# An antibody Fv against a type I restriction-modification S subunit

The target was a bacterial protein listed as subunit S of a type I restriction-modification system, possibly just one domain of it. The site spanned several helices and their adjoining loops, mixing exposed hydrophobic side chains with acidic and basic ones.

Target sequence: MVTEKQIKRCNAQLLFASNIRRIRLEKGFTQERVAELADLHTNYVSSVERGERNISICNIERIAFALDVPMSRLLEAV

Starting Fv: VH: EVKLVESGPELKKPGETVKISCKASGFTSTKATMNWVKQAPGKGLKWMGWIFISDGKPTYADDFKGRFAFSLETSASTAYLQINNLKNEDTATYFCARRGYGPNRKIYWGQGTTLTVSS VL: DIVMTQAPATLSVTPGDRVSLSCRASQSIKTYLYWYQQKSHESPRLLLKYASTLLSGIPSRFSGSGSGSDFTLTINSVEPEDVGMYYCQNTATAIHTFGGGTKLEIK

Structure prediction before any mutation:
């Protein structure tokens, strides 16, 4: 159940978090490997997957490269 | 200029060991994978696996778990493919291919190393 | 490991023909697929990423389509320099298997 405080995170952050976690696991990567290939800190990737970050478009590009998917795939509705 | 240069052709006998090198030059980041690909004469490409340049941790395709080992030189500028207990079916051209973050987000290919295993 | 199956094994065509090369995955790989060209005595050349994304510098006569388990590489009007081998490669999992290849030849 979503509380009113959790609604303060926009739906895009939660959608992105869900997509990168799902794709990362499909491709067999740890969060550390994604962070390495994206040139980001592991804690950053971890917090993004928890829906805690309003990620920049440049960091979306970095994560898309690390996961080897088009950026659009990370923002697709499920 | 970025490039991958592989070691020269090898002629070996069954039961021997070979170590093929792939030297990367012009790359400014170790945040990359080095892939190895086998192509037997007249046959298709077979992905053998990859190794992470940053820590040397390899992943192997099922057909290449065993006699095959990926490694890195200490400087991480050269990657190695070692094949132990060579068999005739190891006769092939072996390519390295590098994928990495940064300005060189392209996939770079070595020129291939031809290995012939015959008695 | 996901098995990638390519058909036909060989295509003999006339310049100007429109040709289609098939690649099938043993399970869904969504659109996580590369297409490569390899000319005789050369290293492979990446043509498309993500099943349909044409790389910079690749002629527009090349296109890709499909998702899930069935994929097609199309050459709208074959040119003599297109002779060579074409491979699909799965990139959906930690193991990046190639298909068996399709040979494109003139005549």
């Amino acid at each position: 159940m979503v509380t009113e405080k959790q609604i303060k995170r926009c739906n895009a952050q939660l959608l992105f978090a869900s997509n990168i976690r799902r794709i990362r696991l499909e491709k067999g990567f740890t969060q550390e490997r994604v962070a390495e290939l994206a040139d980001l800190h592991t804690n950053y990737v971890s917090s993004v997957e928890r829906g805690e970050r309003n990620i920049s478009i440049c960091n979306i590009e970095r994560i898309a490269f690390a996961l080897d998917v088009p950026m659009s795939r990370l923002l697709e509705a499920v | 200029e970025v490039k991958l240069v592989e070691s020269g052709p090898e002629l070996k006998k069954p039961g021997e060991t070979v170590k093929i090198s792939c030297k990367a030059s012009g790359f400014t980041s170790t945040k990359a994978t080095m892939n190895w690909v086998k192509q037997a004469p007249g046959k298709g490409l077979k992905w053998m696996g990859w190794i992470f340049i940053s820590d040397g941790k390899p992943t192997y395709a099922d057909d290449f778990k065993g006699r095959f080992a990926f490694s890195l030189e200490t400087s991480a500028s050269t990657a190695y493919l070692q094949i132990n207990n060579l068999k005739n079916e190891d006769t092939a051209t072996y390519f390295c291919a590098r994928r990495g973050y940064g300005p060189n987000r392209k996939i770079y290919w070595g020129q291939g190393t031809t290995l012939t295993v015959s008695s | 490991d996901i098995v990638m199956t390519q058909a036909p094994a060989t295509l003999s065509v006339t310049p100007g023909d429109r040709v289609s090369l098939s690649c099938r995955a043993s399970q869904s790989i969504k659109t996580y697929l590369y297409w490569y060209q390899q000319k005789s005595h050369e290293s492979p050349r990446l043509l498309l990423k993500y099943a349909s994304t044409l790389l910079s510098g690749i002629p527009s006569r090349f296109s890709g389509s499909g998702s899930g388990s069935d994929f097609t590489l199309t050459i709208n009007s074959v040119e003599p320099e297109d002779v060579g081998m074409y491979y699909c490669q799965n990139t959906a999992t930690a193991i990046h298997t190639f298909g068996g290849g399709t040979k494109l030849e003139i005549k």

Residues are numbered sequentially along each chain, not by an antibody scheme. Every reported effect rests on a computed assessment of a predicted structure, and nothing was measured.

In the starting model, the heavy chain covered target Phe29, Arg33, Glu36, Leu37, Asp39 and Phe65. The light chain faced target Glu26, Lys27, Val69, Pro70 and Arg73, and both chains reached Asp68. Each variant carried one change and was compared with the baseline, the best design up to that point.

## CDR-L2 and CDR-H2

Light-chain Tyr50Phe left predicted binding unchanged. The tyrosine in CDR-L2 lay against target Asp68, Val69 and Pro70, and phenylalanine covered the same stretch. The ring apparently did the work here, with little help from the hydroxyl. The starting design remained the baseline.

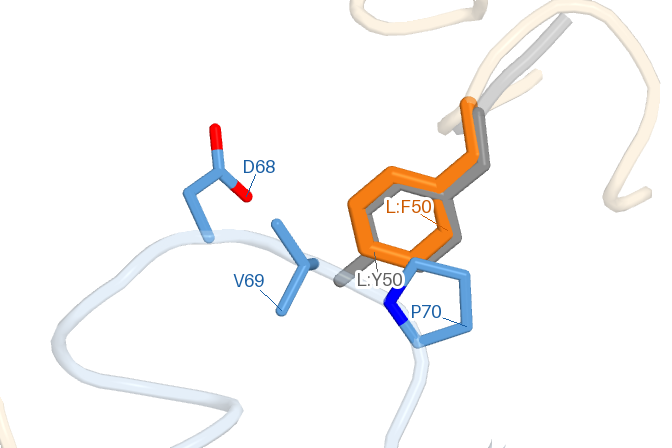
Light-chain Tyr50Phe beside target Asp68, Val69 and Pro70, with the old side chain in gray, the new one in orange and target residues in blue. Throughout, dashed lines are the polar contacts of just the one model drawn; the text goes by what most predictions agree on, which may be fewer bonds.

Heavy-chain Phe52Leu greatly reduced predicted binding. The phenylalanine in CDR-H2 had rested against target Arg33 and Leu37, whereas leucine reached only Leu37. The surroundings rearranged: heavy-chain Ser54 lost its hydrogen bond to target Glu36, and heavy-chain Trp50 moved from Phe29 to Leu37. New polar contacts, from heavy-chain Lys57 to Glu36 and Thr59 to Arg33, evidently did not compensate.

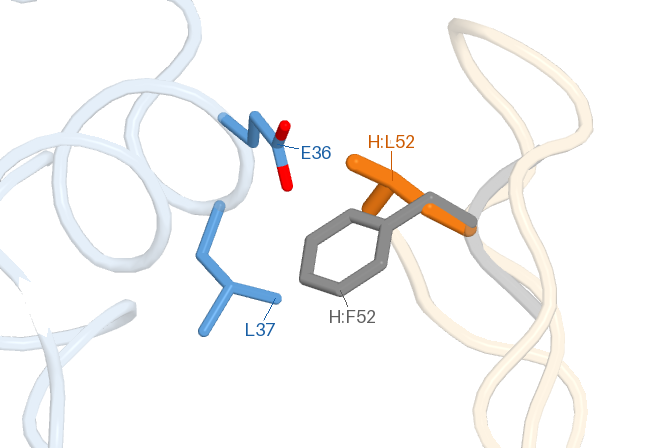
Heavy-chain Phe52Leu near target Glu36 and Leu37, with the old binder laid onto the new pose.

With light-chain Tyr50Arg, predicted binding fell sharply, and the complex could not be modelled reliably. Arginine might have paired with target Asp68, but a flexible, charged chain was probably a poor substitute for a ring over the nonpolar Val69 and Pro70.

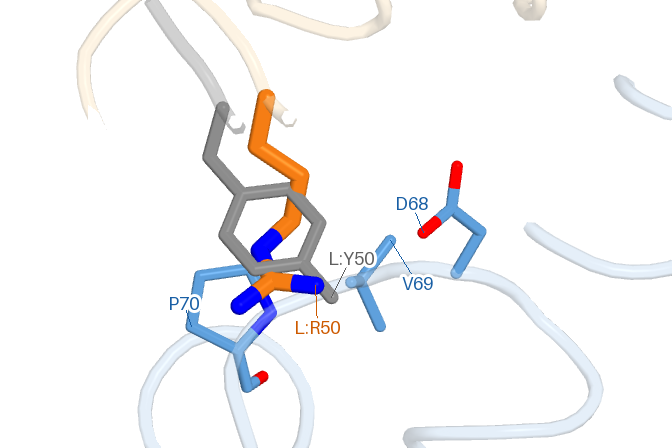
Light-chain Tyr50Arg with target Asp68, Val69 and Pro70.

Heavy-chain Phe52Asp also caused a large reduction in predicted binding and left the Fv's placement uncertain. Although target Arg33 offered an opposite charge, aspartate presumably gave up the ring's cover of Leu37 and brought a carboxylate close to the acidic Glu36.

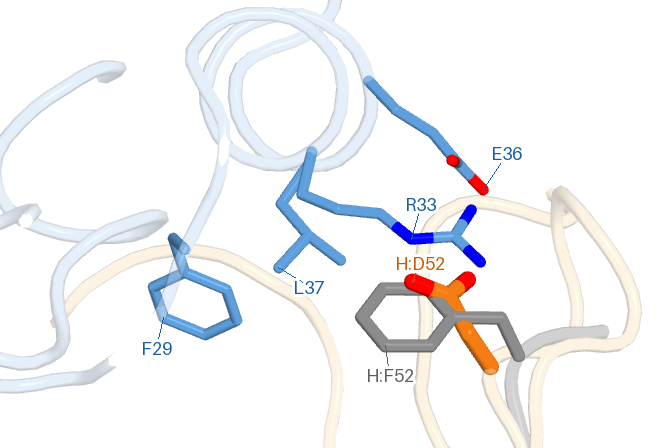
Heavy-chain Phe52Asp laid onto the earlier design's pose, with target Phe29, Arg33, Glu36 and Leu37.

Heavy-chain Trp50Gln improved predicted binding and became the baseline. The tryptophan in CDR-H2 had leaned on target Phe29, while glutamine made no persistent contact with the target. Heavy-chain Lys31 shifted its packing from Glu36 to Leu37, and heavy-chain Arg99 let go of Phe65. These contacts did not readily explain the gain, though removing a bulky side chain may have let the neighbouring loops settle better.

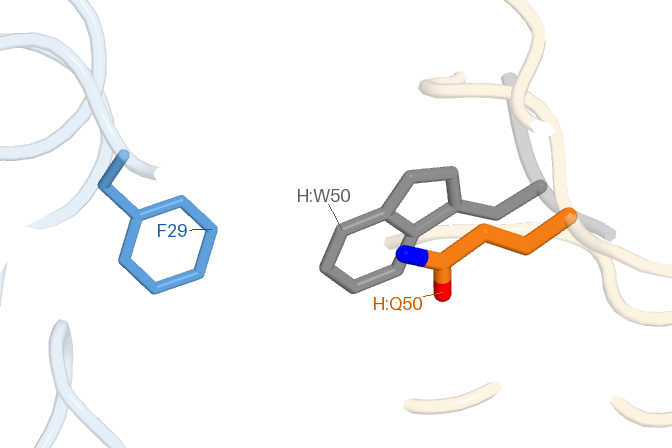
Heavy-chain Trp50Gln next to target Phe29.

On this baseline, light-chain Tyr50His made no appreciable difference to predicted binding, so tyrosine stayed. The tyrosine now also hydrogen-bonded to target Asp68. Histidine lost that bond but still lay across Asp68, Val69 and Pro70, again suggesting that a flat ring mattered more than the hydroxyl.

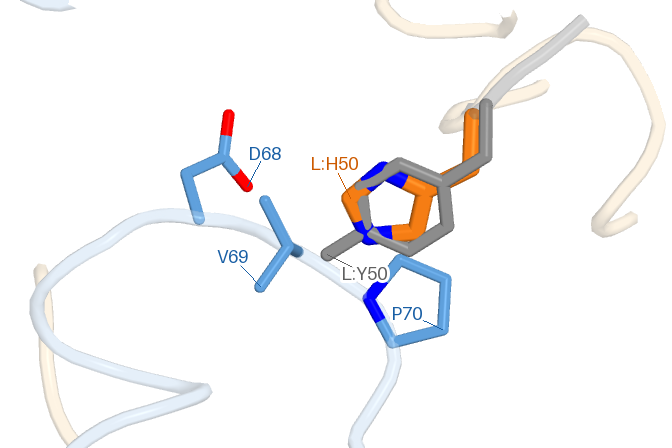
Light-chain Tyr50His against target Asp68, Val69 and Pro70.

## Around target Asp68 and Leu37

Heavy-chain Arg99Lys improved predicted binding and was carried forward alongside Trp50Gln. Both side chains formed a salt bridge from CDR-H3 to target Asp68, and the only other difference in contacts was that heavy-chain Lys31 no longer rested against Asp39. The source of the gain was unclear, although lysine's smaller charged tip may have fitted more easily.

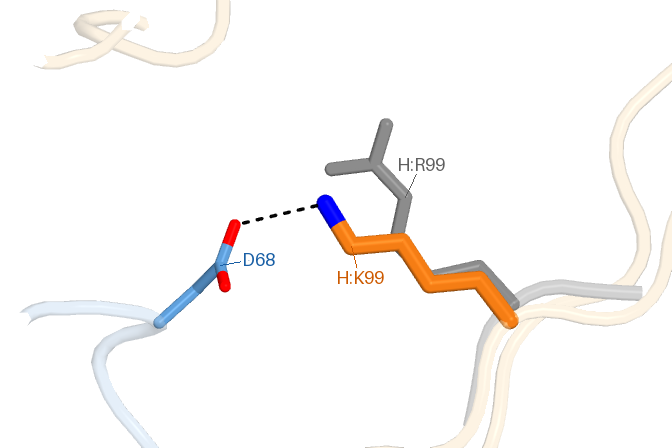
Heavy-chain Arg99Lys with target Asp68.

Predicted binding was greatly reduced by heavy-chain Lys31Thr, which yielded no dependable model of the complex. The lysine in CDR-H1 had hydrogen-bonded to the backbone of target Glu36 and lain along Leu37. Threonine was probably too short to do the same, and it removed a positive charge beside the acidic Glu36 and Asp39.

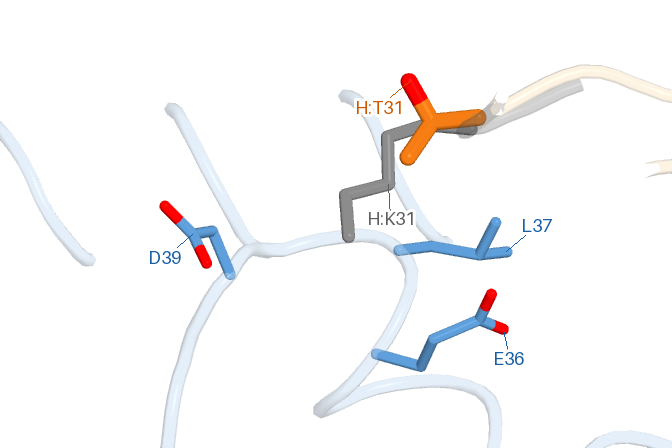
Heavy-chain Lys31Thr laid onto the earlier design's pose, with target Glu36, Leu37 and Asp39.

Light-chain Tyr50Leu reduced predicted binding by a wide margin. Leucine kept hold of target Pro70 but lost Val69 and Asp68, including the hydrogen bond. Elsewhere, heavy-chain Lys31 traded its bond to the Glu36 backbone for a salt bridge with Asp39, heavy-chain Arg105 paired with Asp68, and heavy-chain Tyr101 met Phe29. Since phenylalanine and histidine had been tolerated, the position seemed to need an aromatic face, with hydrophobicity alone falling short.

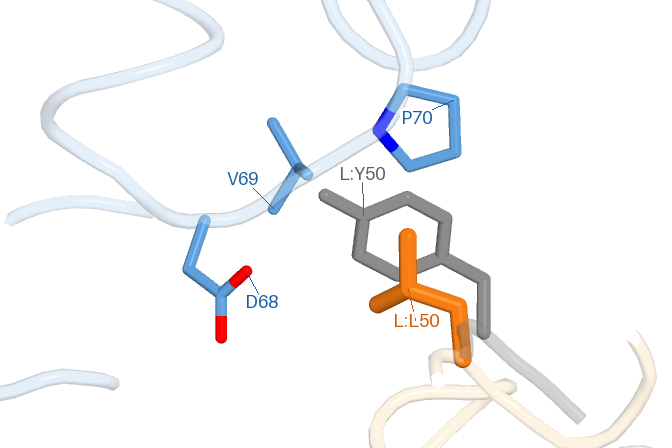
Light-chain Tyr50Leu beside target Asp68, Val69 and Pro70.

Heavy-chain Tyr101Phe reduced predicted binding, and the baseline held. The tyrosine in CDR-H3 had touched target Leu37, Ala66 and Asp68, and phenylalanine retained only Leu37 and Ala66. Heavy-chain Lys31 again switched from the Glu36 backbone to Asp39. Losing the reach to Asp68 may have been costly on this particular baseline, but the contacts did not establish a general need for the hydroxyl.

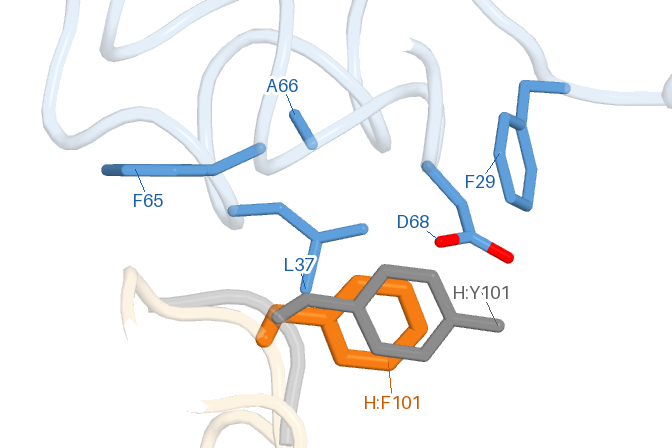
Heavy-chain Tyr101Phe among target Phe29, Leu37, Phe65, Ala66 and Asp68.

## CDR-L1 and the basic patch

Light-chain Tyr32Asp improved predicted binding and joined Trp50Gln and Arg99Lys in the baseline. The tyrosine had sat against target Lys27, Val69 and Arg73. Aspartate gave up Val69 but formed salt bridges with Lys27 and Arg73, while light-chain Tyr34 gained packing against Asp68. A compact negative charge likely suited the space between these basic side chains better than a neutral ring.

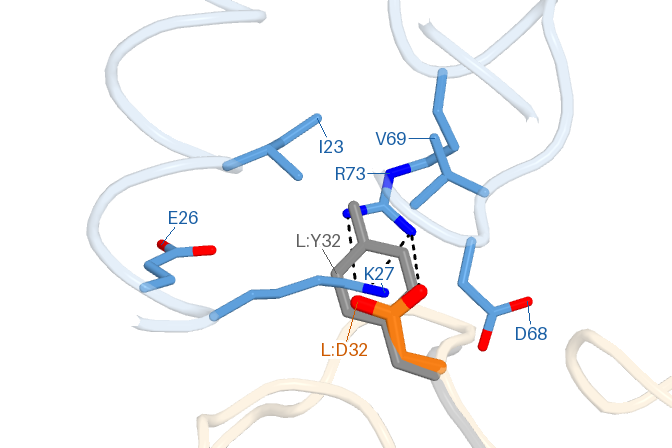
Light-chain Tyr32Asp with target Ile23, Glu26, Lys27, Asp68, Val69 and Arg73.

After light-chain Lys30Ser, predicted binding was essentially unchanged, and lysine was retained. It had lain against target Arg73, with its positive charge near that of Arg22, whereas serine only grazed Arg73. Relief from repulsion may have offset the lost packing, or neither may have counted for much.

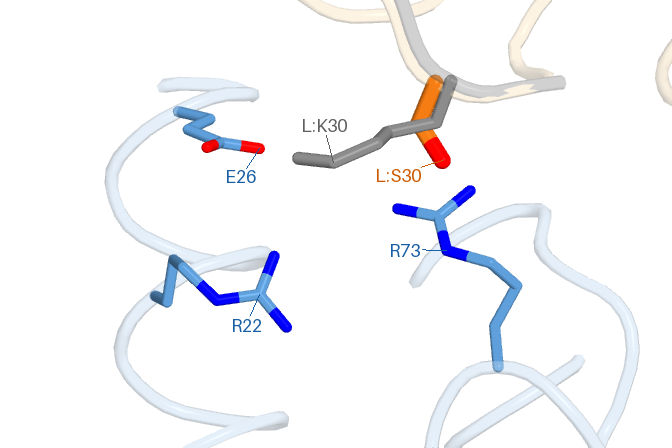
Light-chain Lys30Ser near target Arg22, Glu26 and Arg73.

## The loops facing target Leu37 and Lys27

Heavy-chain Tyr101Met neither improved nor reduced predicted binding. On this baseline the tyrosine touched target Leu37 and Ala66 but no longer Asp68. Methionine kept only Leu37, and heavy-chain Phe52 lost its own contact with that residue. A flexible nonpolar chain appeared adequate here, but was not adopted.

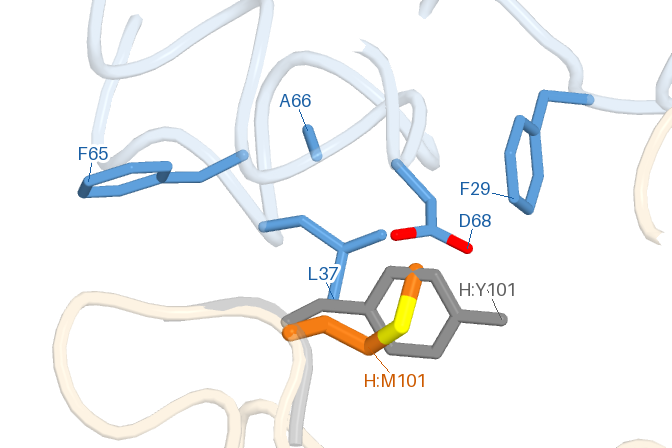
Heavy-chain Tyr101Met among target Phe29, Leu37, Phe65, Ala66 and Asp68.

Heavy-chain Ser54Asn left predicted binding about where it was, so serine stayed. Its hydrogen bonds from CDR-H2 to target Arg33 and Glu36 gave way to simple contact between asparagine and Glu36, and heavy-chain Phe52 again drew away from Leu37. The bonds may have contributed little because water could satisfy the same polar groups.

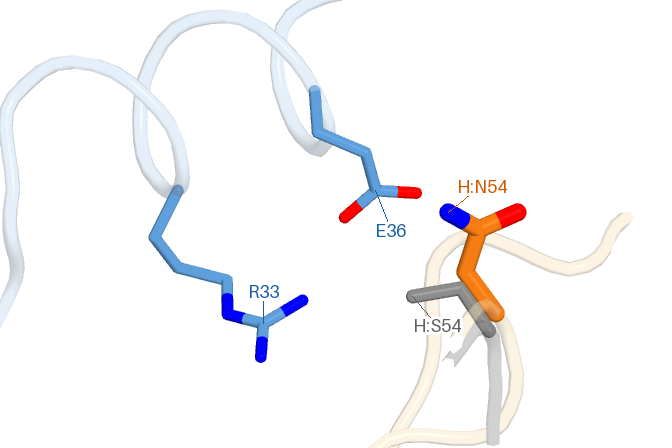
Heavy-chain Ser54Asn beside target Arg33 and Glu36.

Predicted binding was likewise unchanged with heavy-chain Tyr101His. Histidine preserved the contacts with target Leu37 and Ala66 and added a hydrogen bond to the Ala66 backbone. Heavy-chain Lys99 also pressed against Asp68, and heavy-chain Pro103 against Phe65. The richer set of contacts was not enough to displace the baseline.

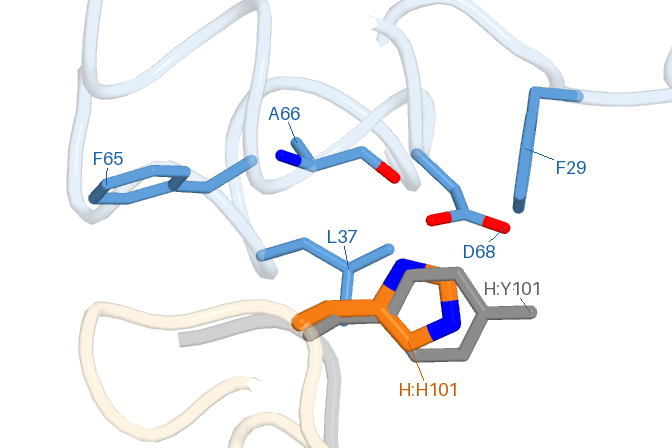
Heavy-chain Tyr101His with target Phe29, Leu37, Phe65, Ala66 and Asp68.

Heavy-chain Tyr101Val had no clear effect on predicted binding and was not kept. Valine touched target Leu37 and exchanged Ala66 for Phe65, which heavy-chain Pro103 also met. Heavy-chain Arg105 moved its packing from Phe65 to Asp68 and hydrogen-bonded to the Phe65 backbone, while heavy-chain Lys31 lost its bond to Glu36. CDR-H3 seemed able to adjust around quite different side chains. Phenylalanine's earlier penalty may therefore have depended on the older baseline, though it was not retested.

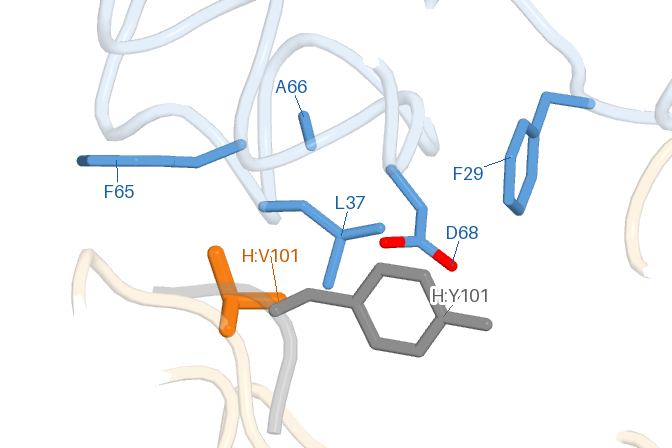
Heavy-chain Tyr101Val among target Phe29, Leu37, Phe65, Ala66 and Asp68.

Light-chain Thr93Val left predicted binding unchanged, and the baseline stood. Threonine and valine are similar in shape, and each only brushed target Glu26 and Lys27 from CDR-L3. Exchanging a hydroxyl for a methyl probably mattered little at such a peripheral position.

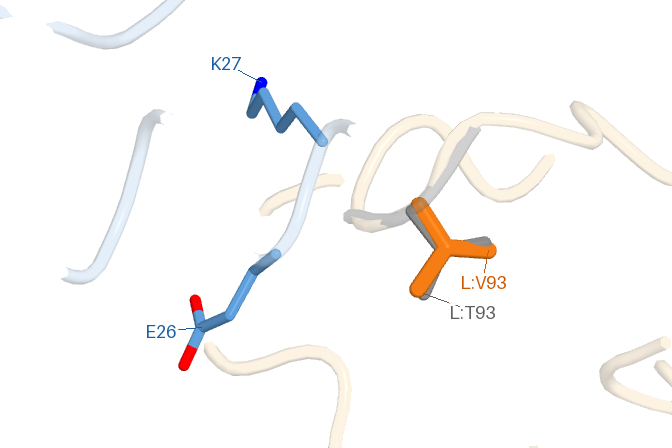
Light-chain Thr93Val near target Glu26 and Lys27.

Heavy-chain Phe52Leu, tried again on the current baseline, reduced predicted binding, though less severely than before. Phenylalanine by now spanned target Phe29, Arg33 and Leu37, and leucine missed Phe29. Heavy-chain Ser54 gained contact with Glu36, but it and heavy-chain Asp55 lost their polar links to Arg33, and light-chain Lys30 parted from Arg73. In both settings, the broad ring seemed to cover the patch and support its neighbours better than leucine did.

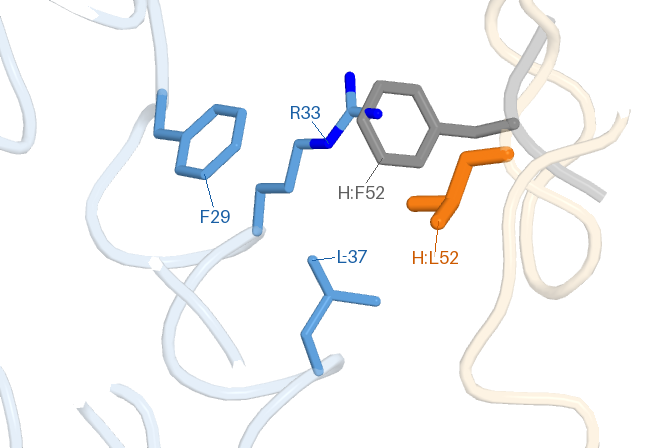
Heavy-chain Phe52Leu against target Phe29, Arg33 and Leu37.

## The resulting interface

The best design combined heavy-chain Trp50Gln and Arg99Lys with light-chain Tyr32Asp. Its predicted binding was greatly improved over the start, and its interface was modelled with confidence.

Final Fv: VH: EVKLVESGPELKKPGETVKISCKASGFTSTKATMNWVKQAPGKGLKWMGQIFISDGKPTYADDFKGRFAFSLETSASTAYLQINNLKNEDTATYFCARKGYGPNRKIYWGQGTTLTVSS VL: DIVMTQAPATLSVTPGDRVSLSCRASQSIKTDLYWYQQKSHESPRLLLKYASTLLSGIPSRFSGSGSGSDFTLTINSVEPEDVGMYYCQNTATAIHTFGGGTKLEIK

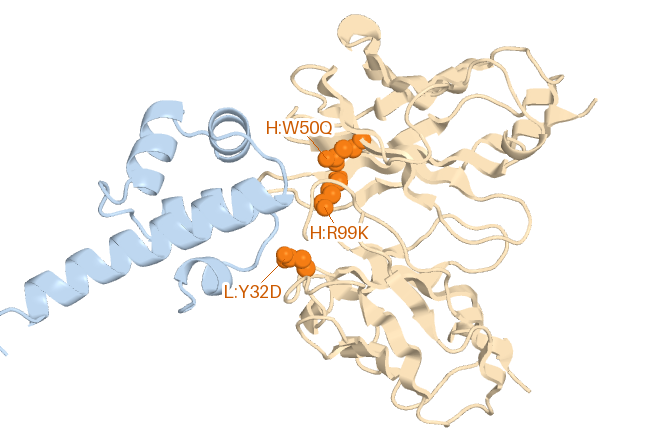
The whole final complex, with the target in pale blue, the binder in pale orange and side chains that differ from the start as orange spheres.

## What the target favored

The predictions favored aromatic rings over two patches. Heavy-chain Phe52 covered target Phe29, Arg33 and Leu37, while light-chain position 50 covered Asp68, Val69 and Pro70 about equally well as tyrosine, phenylalanine or histidine. Leucine reduced predicted binding at both positions, as did the charged residue tried at each, despite an opposite charge nearby.

Elsewhere, the predictions favored matching charges: light-chain Asp32 between target Lys27 and Arg73, lysine over arginine at heavy-chain 99 facing Asp68, and the long, positive heavy-chain Lys31 beside Glu36, Leu37 and Asp39. Heavy-chain position 50 did better with glutamine than with bulky tryptophan, even without steady target contact.

Heavy-chain 54 and light-chain 30 and 93 tolerated the changes tried, and heavy-chain 101 accepted methionine, histidine or valine against target Leu37, though phenylalanine had fared worse on an earlier baseline. Overall, the predictions favored preserving the aromatic anchors and complementary charges, and avoiding leucine or charged substitutes for those rings or threonine in place of heavy-chain Lys31.